The target is the (S)-ureidoglycine aminohydrolase cupin domain-containing protein.

Target sequence: MTISLNAGSLSSAELEDKKELAPPTAAPLGGPMQTRSRRIFTSDDDRIISGTWECEPGESAWDFSDRGEVIHVLSGRMTCEEKNGTTTEVGPGTTAVFPIGWQGTWTIHETLRKVFVIYR

Starting nanobody, numbered sequentially along the chain: EVQLVESGGGVVQPGGSLRLSCAASGFTFSDYTMSWVRQAPGKGPEWVSSIRVVDKKTMYADSVKGRFTISRDNSKNTLYLQMNSLRPEDTALYYCAKDEGYHHPLLRSSQGTLVTVSS

Structure prediction before any mutation:
Amino acid sequence: MTISLNAGSLSSAELEDKKELAPPTAAPLGGPMQTRSRRIFTSDDDRIISGTWECEPGESAWDFSDRGEVIHVLSGRMTCEEKNGTTTEVGPGTTAVFPIGWQGTWTIHETLRKVFVIYR
Amino acid sequence: EVQLVESGGGVVQPGGSLRLSCAASGFTFSDYTMSWVRQAPGKGPEWVSSIRVVDKKTMYADSVKGRFTISRDNSKNTLYLQMNSLRPEDTALYYCAKDEGYHHPLLRSSQGTLVTVSS
Repeated sequence: MTISLNAGSLSSAELEDKKELAPPTAAPLGGPMQTRSRRIFTSDDDRIISGTWECEPGESAWDFSDRGEVIHVLSGRMTCEEKNGTTTEVGPGTTAVFPIGWQGTWTIHETLRKVFVIYR
Repeated sequence: EVQLVESGGGVVQPGGSLRLSCAASGFTFSDYTMSWVRQAPGKGPEWVSSIRVVDKKTMYADSVKGRFTISRDNSKNTLYLQMNSLRPEDTALYYCAKDEGYHHPLLRSSQGTLVTVSS
């Protein structure tokens, strides 16, 4: 059975899972960074999780040792700096893959909304 | 079905110690980062500590760093939190959580264990 959600038309209130960005997902490197999210799918074996996520501007450290992530950005912009120094600019329309083992920083310049697929 | 069952809470005096346990079932425990979260009366959930899978790297909230130690035994599907030098502000209902990225802990098997620190 198909499950669908238009992530671009969700209001901020419809991203009902609100919390500060925190470990183990990521560590803010400055002041608090508020997030909102809504999960659309979790596979029966918990190896695939998908949803929509929104985060305020700020810099944070990310460590994907235990899982990877595919994202598609709907709004906002960020710079991703991999631990080895490689940088990637991410904005609306960008699809990016953070493979298992990826480590680095995300610098969110404008409140960023993305579709995500976590895999392991 | 995922189940998480916490135990080891109780009433202790300031400066005391407790060891919390979390028995996990219904998923491949060794594949997931695990966390402890607490909720004090009248407040929202507060992340306490996490332990990763691959290197067992540990992380702690500043408020507990140096006093609490998280650990796991993958052969027993069990997560632990050793709490030393307890303070009244550590009073809370403590939950363990399977980390699913951006989500709050699963609620269906997590009733928590109460820790009360009082004179």

All structures and changes in binding described here are computed predictions, not measurements.

## Step 1: D31Y/Y32H

Binder D31 only grazes target R47, D66 and R120, while binder Y32 rests against target D46 and R120. The pair underperforms the start in silico, so the start remains the incumbent. No reliable pose emerges, though histidine may cover that patch less well than tyrosine.

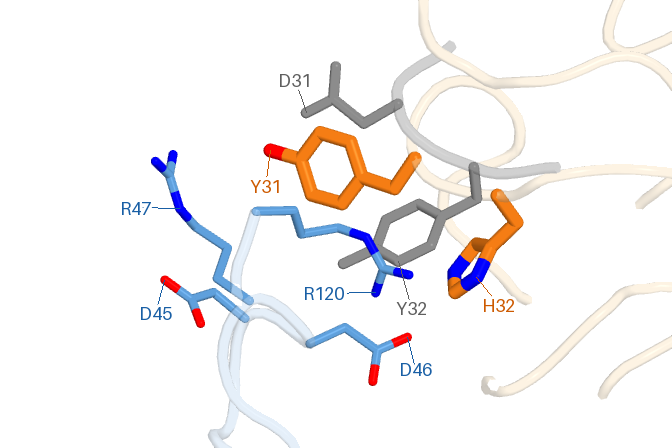
D31Y/Y32H near target D46, R47 and R120, with old side chains gray, new ones orange and target residues blue. Throughout, dashed lines are the polar contacts of just the one model drawn; the description keeps to bonds found in a majority of the models.

## Step 2: T33R/D99W

Both binder residues touch target P24, and T33 also hydrogen-bonds to target D66. This variant underperforms badly and is dropped. It cannot be placed with confidence; two much larger side chains may crowd the proline.

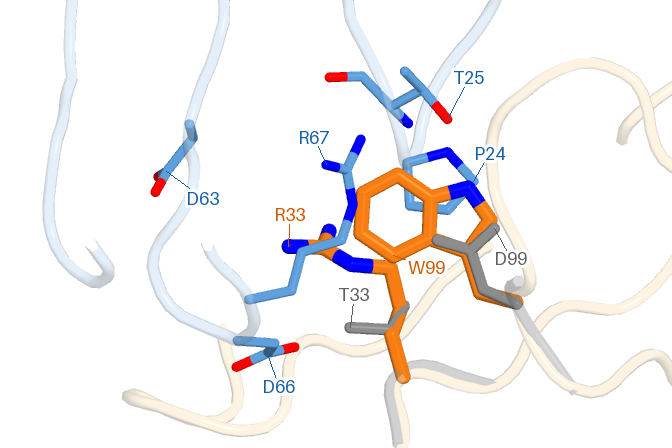
T33R/D99W laid onto the earlier pose, near target P24 and D66.

## Step 3: R52K

Binder R52 forms a salt bridge with target D63 and hydrogen-bonds to the target backbone at P24 and D63. Lysine outperforms it in silico, giving a new incumbent. K52 keeps the packing and backbone bond at D63 but loses the salt bridge and the P24 bond, so the contacts don't explain the gain.

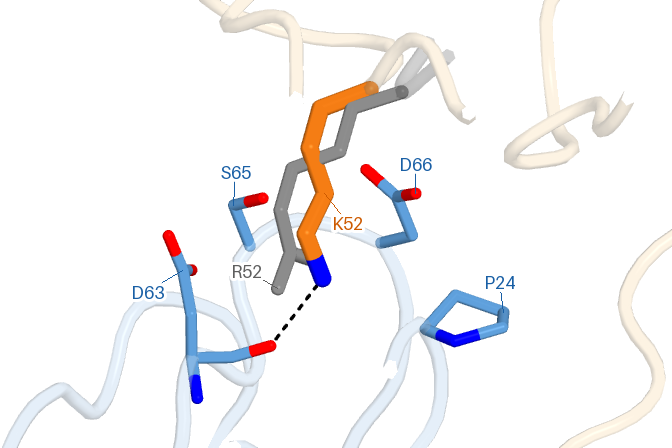
R52K beside target P24, D63, S65 and D66.

## Step 4: D99M/H104Y

In the incumbent, binder D99 only brushes target P24 and R120, and binder H104 is just as loose against target D17 and K19. Swapping both underperforms by a wide margin. With no dependable pose and such light original contacts, the cause is unclear.

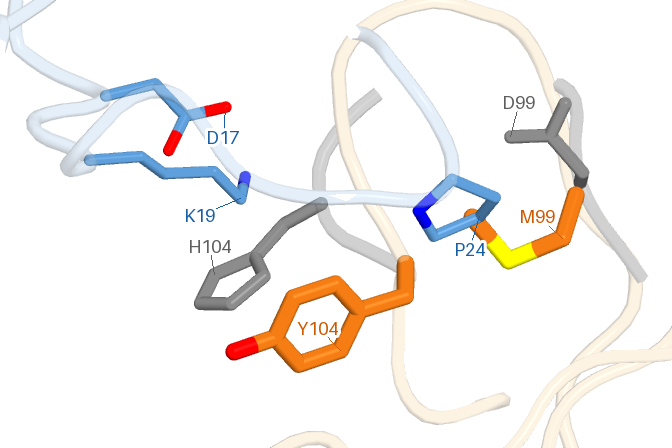
D99M/H104Y with target D17, K19 and P24.

## Step 5: K52R/L106Y

Binder K52 holds target D63, whereas binder L106 has no stable partner. The combination outperforms the incumbent in silico, and both swaps carry forward.

R52 regains its salt bridge and hydrogen-bonds to target S65. Y106 lies against target K19 and A22 and bonds to the backbone of P23. Since position 52 is back to arginine, L106Y alone accounts for the advantage over the start, probably by adding a broad ring and a hydrogen bond.

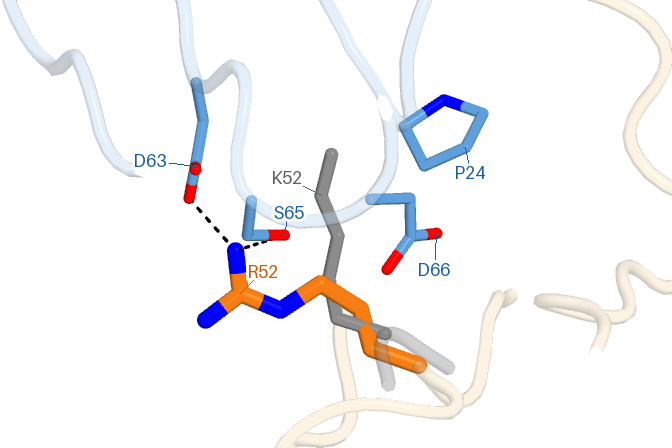
K52R beside target D63 and S65.

## Step 6: Y106K

This swap removes the binder ring that meets target K19, A22 and P23. The result underperforms heavily. K106 finds no lasting contact, likely because a flexible, positive side chain is a poor substitute for a ring beside a target lysine.

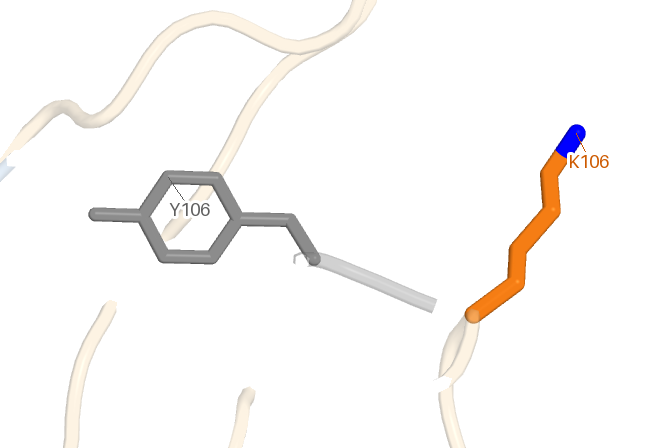
Y106K, with the old binder laid onto the new pose and no target residue close enough to draw.

## Step 7: R52S/P105V

Binder R52 engages target D63 and S65, and binder P105 sits against target D17. In silico, the variant falls far behind the incumbent. S52 merely skims target S65, and V105 hardly reaches target K19. Serine may be too short, and losing proline may loosen the loop, but the effects can't be separated.

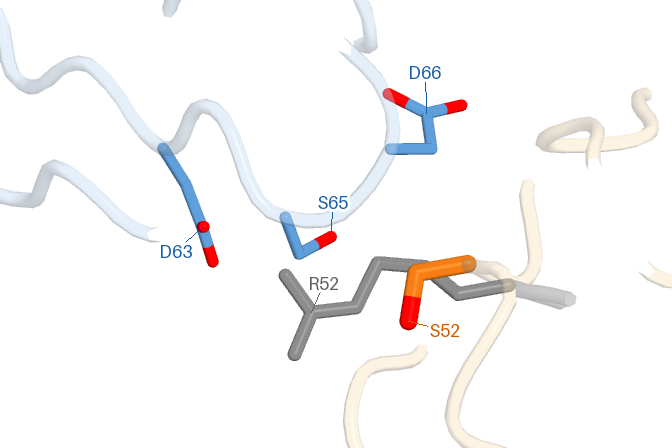
R52S near target D63, S65 and D66.

## Step 8: R52Q/Y102G

Binder R52 pairs with target D63. Binder Y102 nestles among target T25, W53, W62 and I118, hydrogen-bonding to E69 and K114. Replacing both underperforms severely and yields no trustworthy pose. Glycine would leave that pocket empty, which seems the likelier cause, although R52Q may contribute.

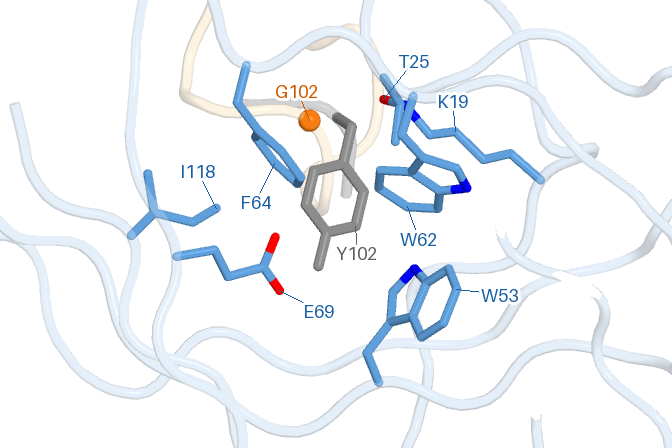
Y102G among target T25, W53, W62, E69 and I118.

## Step 9: M59P/P105D

Binder M59 covers target P23 and P24, while binder P105 touches target D17. The incumbent far outperforms this variant, whose pose is uncertain. Proline could distort the binder strand at 59, and aspartate at 105 could repel target D17.

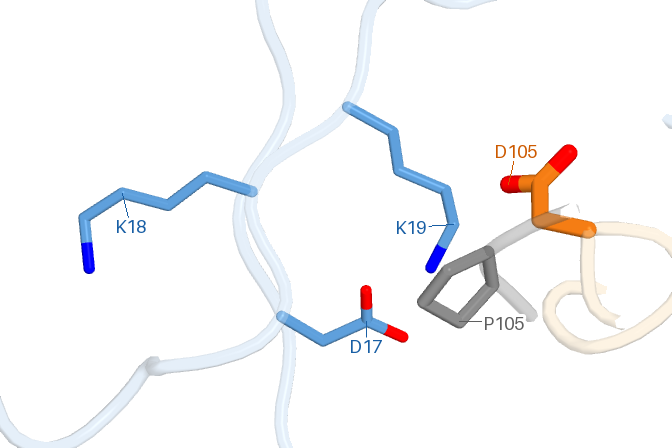
P105D near target D17, K18 and K19.

## Step 10: R52F

Here binder R52, with its salt bridge to target D63 and hydrogen bond to S65, changes alone. The outcome is roughly a tie in silico, so arginine stays. F52 spreads over target P24, D63, S65 and D66, while binder K57 picks up a salt bridge to D63. Packing and the substitute charge pair apparently make up for the arginine.

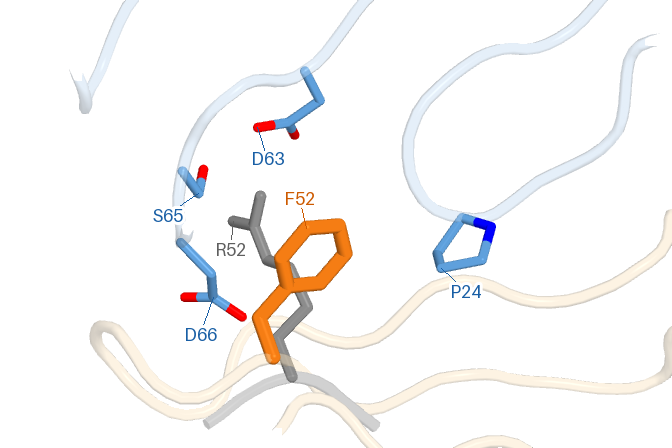
R52F against target P24, D63, S65 and D66.

## Step 11: H103Y/P105K

Binder H103 touches target I49 and F116 and makes a backbone hydrogen bond to S37; binder P105 meets target D17. Together the swaps underperform.

Y103 reaches target W53 and I118 and bonds to E69 and K114, while K105 only grazes target K19. Binder Y102 already serves that pocket in the incumbent, so the new contacts may add too little to offset those lost.

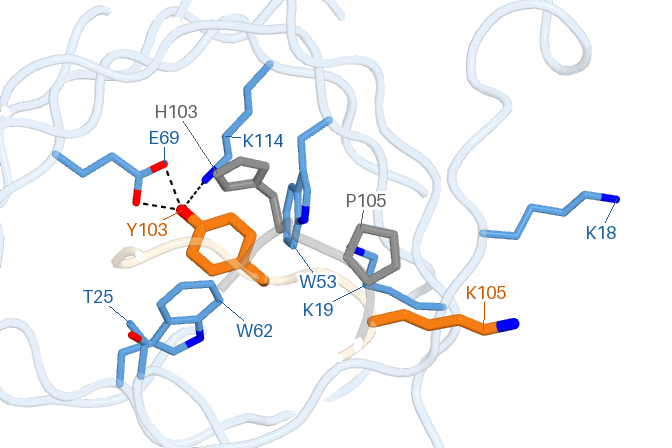
H103Y/P105K with target K19, W53, E69 and K114.

## Step 12: S35W/D99S

Binder S35 scarcely touches target P24, and binder D99 sits near the like-charged target D66. The pair underperforms by a long way, without a credible pose. Tryptophan may be too bulky here, outweighing any relief of repulsion, or D99 may help shape its own loop.

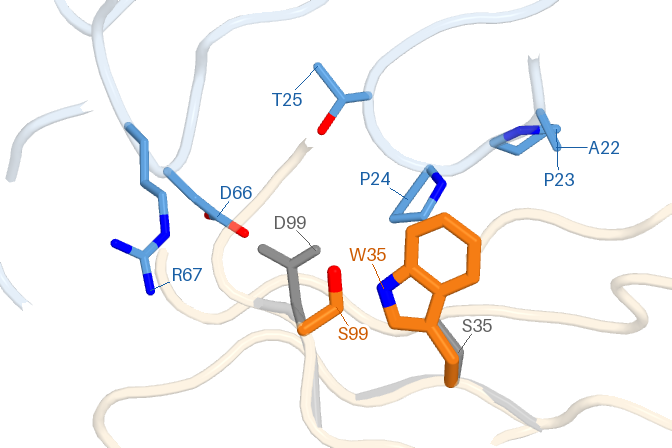
S35W/D99S laid onto the earlier pose, near target P24 and D66.

## Step 13: T33D/K98H

Binder T33 contacts target P24 and D66, and binder K98 forms a salt bridge with target D46. This variant greatly underperforms in silico. The pose shifts, D33 lies near the negative charge of target D66, and H98 has no steady partner. Added repulsion and the lost salt bridge probably both hurt.

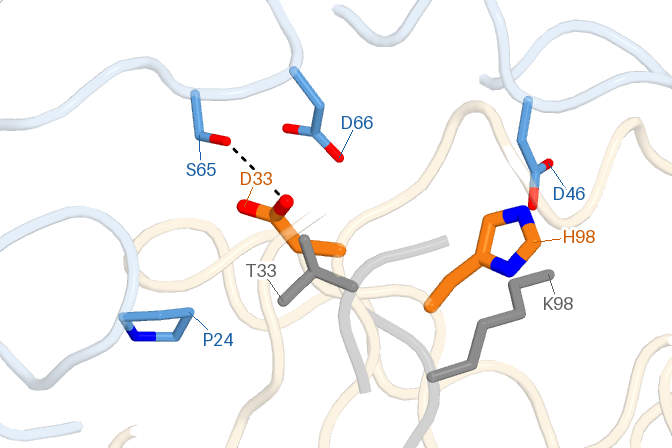
T33D/K98H with target P24, D46 and D66.

## Step 14: H103W/Y106W

Binder H103 leans on target I49 and F116, while binder Y106 engages target K19, A22 and P23. The double tryptophan underperforms the incumbent.

W103 touches target R39, W53, K114, F116 and I118, but binder W106 keeps only target A22, and binder E100 loses its salt bridge to target R39. The extra packing seems not to repay those losses.

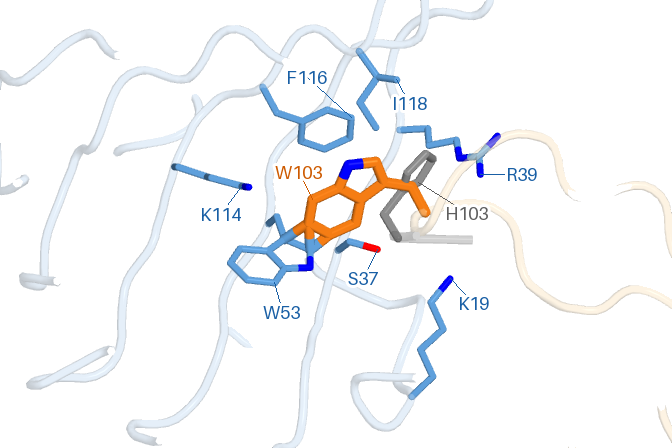
H103W among target R39, W53, K114, F116 and I118.

## Step 15: V54R/H104F

Binder V54 barely reaches target S65 and D66. Binder H104 rests on target R39, with a backbone bond to target K19. The variant strongly outperforms in silico and becomes the incumbent.

R54 hydrogen-bonds to the target backbone at S65 and D66 and touches target I100. F104 keeps the histidine's contacts and adds target I49 and F116, while binder Y102 gains target F64. Arginine's reach plausibly suits the acidic loop, and phenylalanine the hydrophobic patch, but neither swap is tested alone.

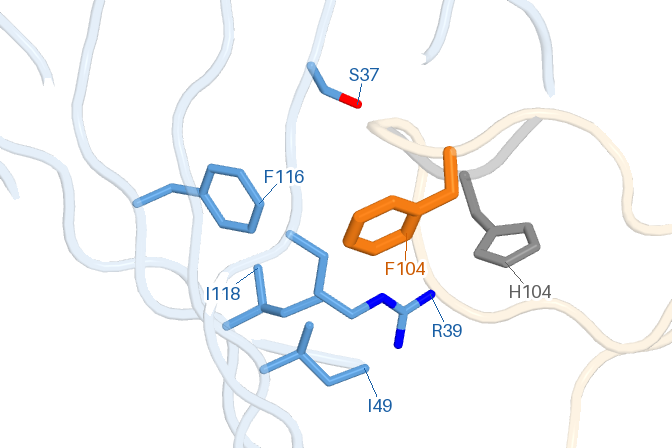
H104F beside target R39, I49 and F116.

## Step 16: P105V/Y106F

Binder P105 sits on target D17, and binder Y106 touches target K19 and bonds to the P23 backbone. These swaps underperform sharply and are discarded. No pose is convincing, but losing proline's rigidity, tyrosine's hydroxyl or both could be responsible.

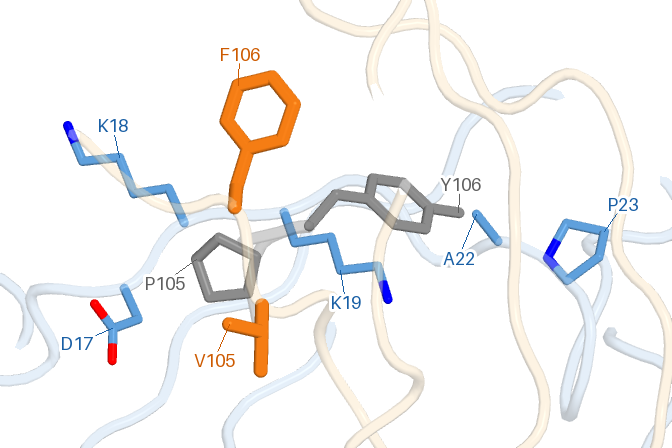
P105V/Y106F laid onto the earlier pose, near target D17, K19 and P23.

## What the predictions favor

The best design carries V54R/H104F/L106Y and far outperforms the start in silico.

Final sequence: EVQLVESGGGVVQPGGSLRLSCAASGFTFSDYTMSWVRQAPGKGPEWVSSIRVRDKKTMYADSVKGRFTISRDNSKNTLYLQMNSLRPEDTALYYCAKDEGYHFPYLRSSQGTLVTVSS

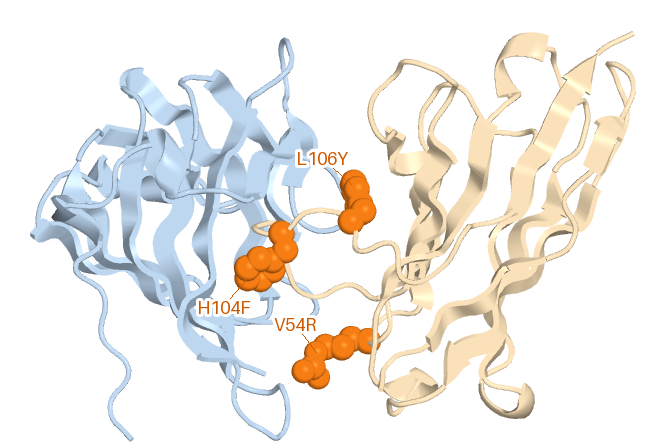
The final complex, with the target pale blue, the binder pale orange and side chains that differ from the start as orange spheres.

The predictions favor an aromatic-rich binder loop from 102 to 106. Y102 fills the pocket lined by target W53, W62 and F64 and bonds to E69 and K114, with binder H103 alongside. A hydrophobic ring at 104 covers target I49 and F116, and tyrosine at 106 meets target K19 and P23. Proline looks safest at 105, although it is only ever swapped in pairs.

Around the target's acidic residues, the models favor hydrogen-bond donors and positive charge: binder T33 and R54 at target D66, and binder Y32 and K98 at target D46. Position 52 accepts lysine, arginine or phenylalanine, all able to reach target D63.

The results argue against acidic swaps facing target D17 or D66, bulky swaps at binder 33 or 35, glycine at 102 and lysine at 106. Every variant replacing binder D99 also fares poorly, despite the nearby like charge. Of these warnings, only Y106K rests on an isolated swap.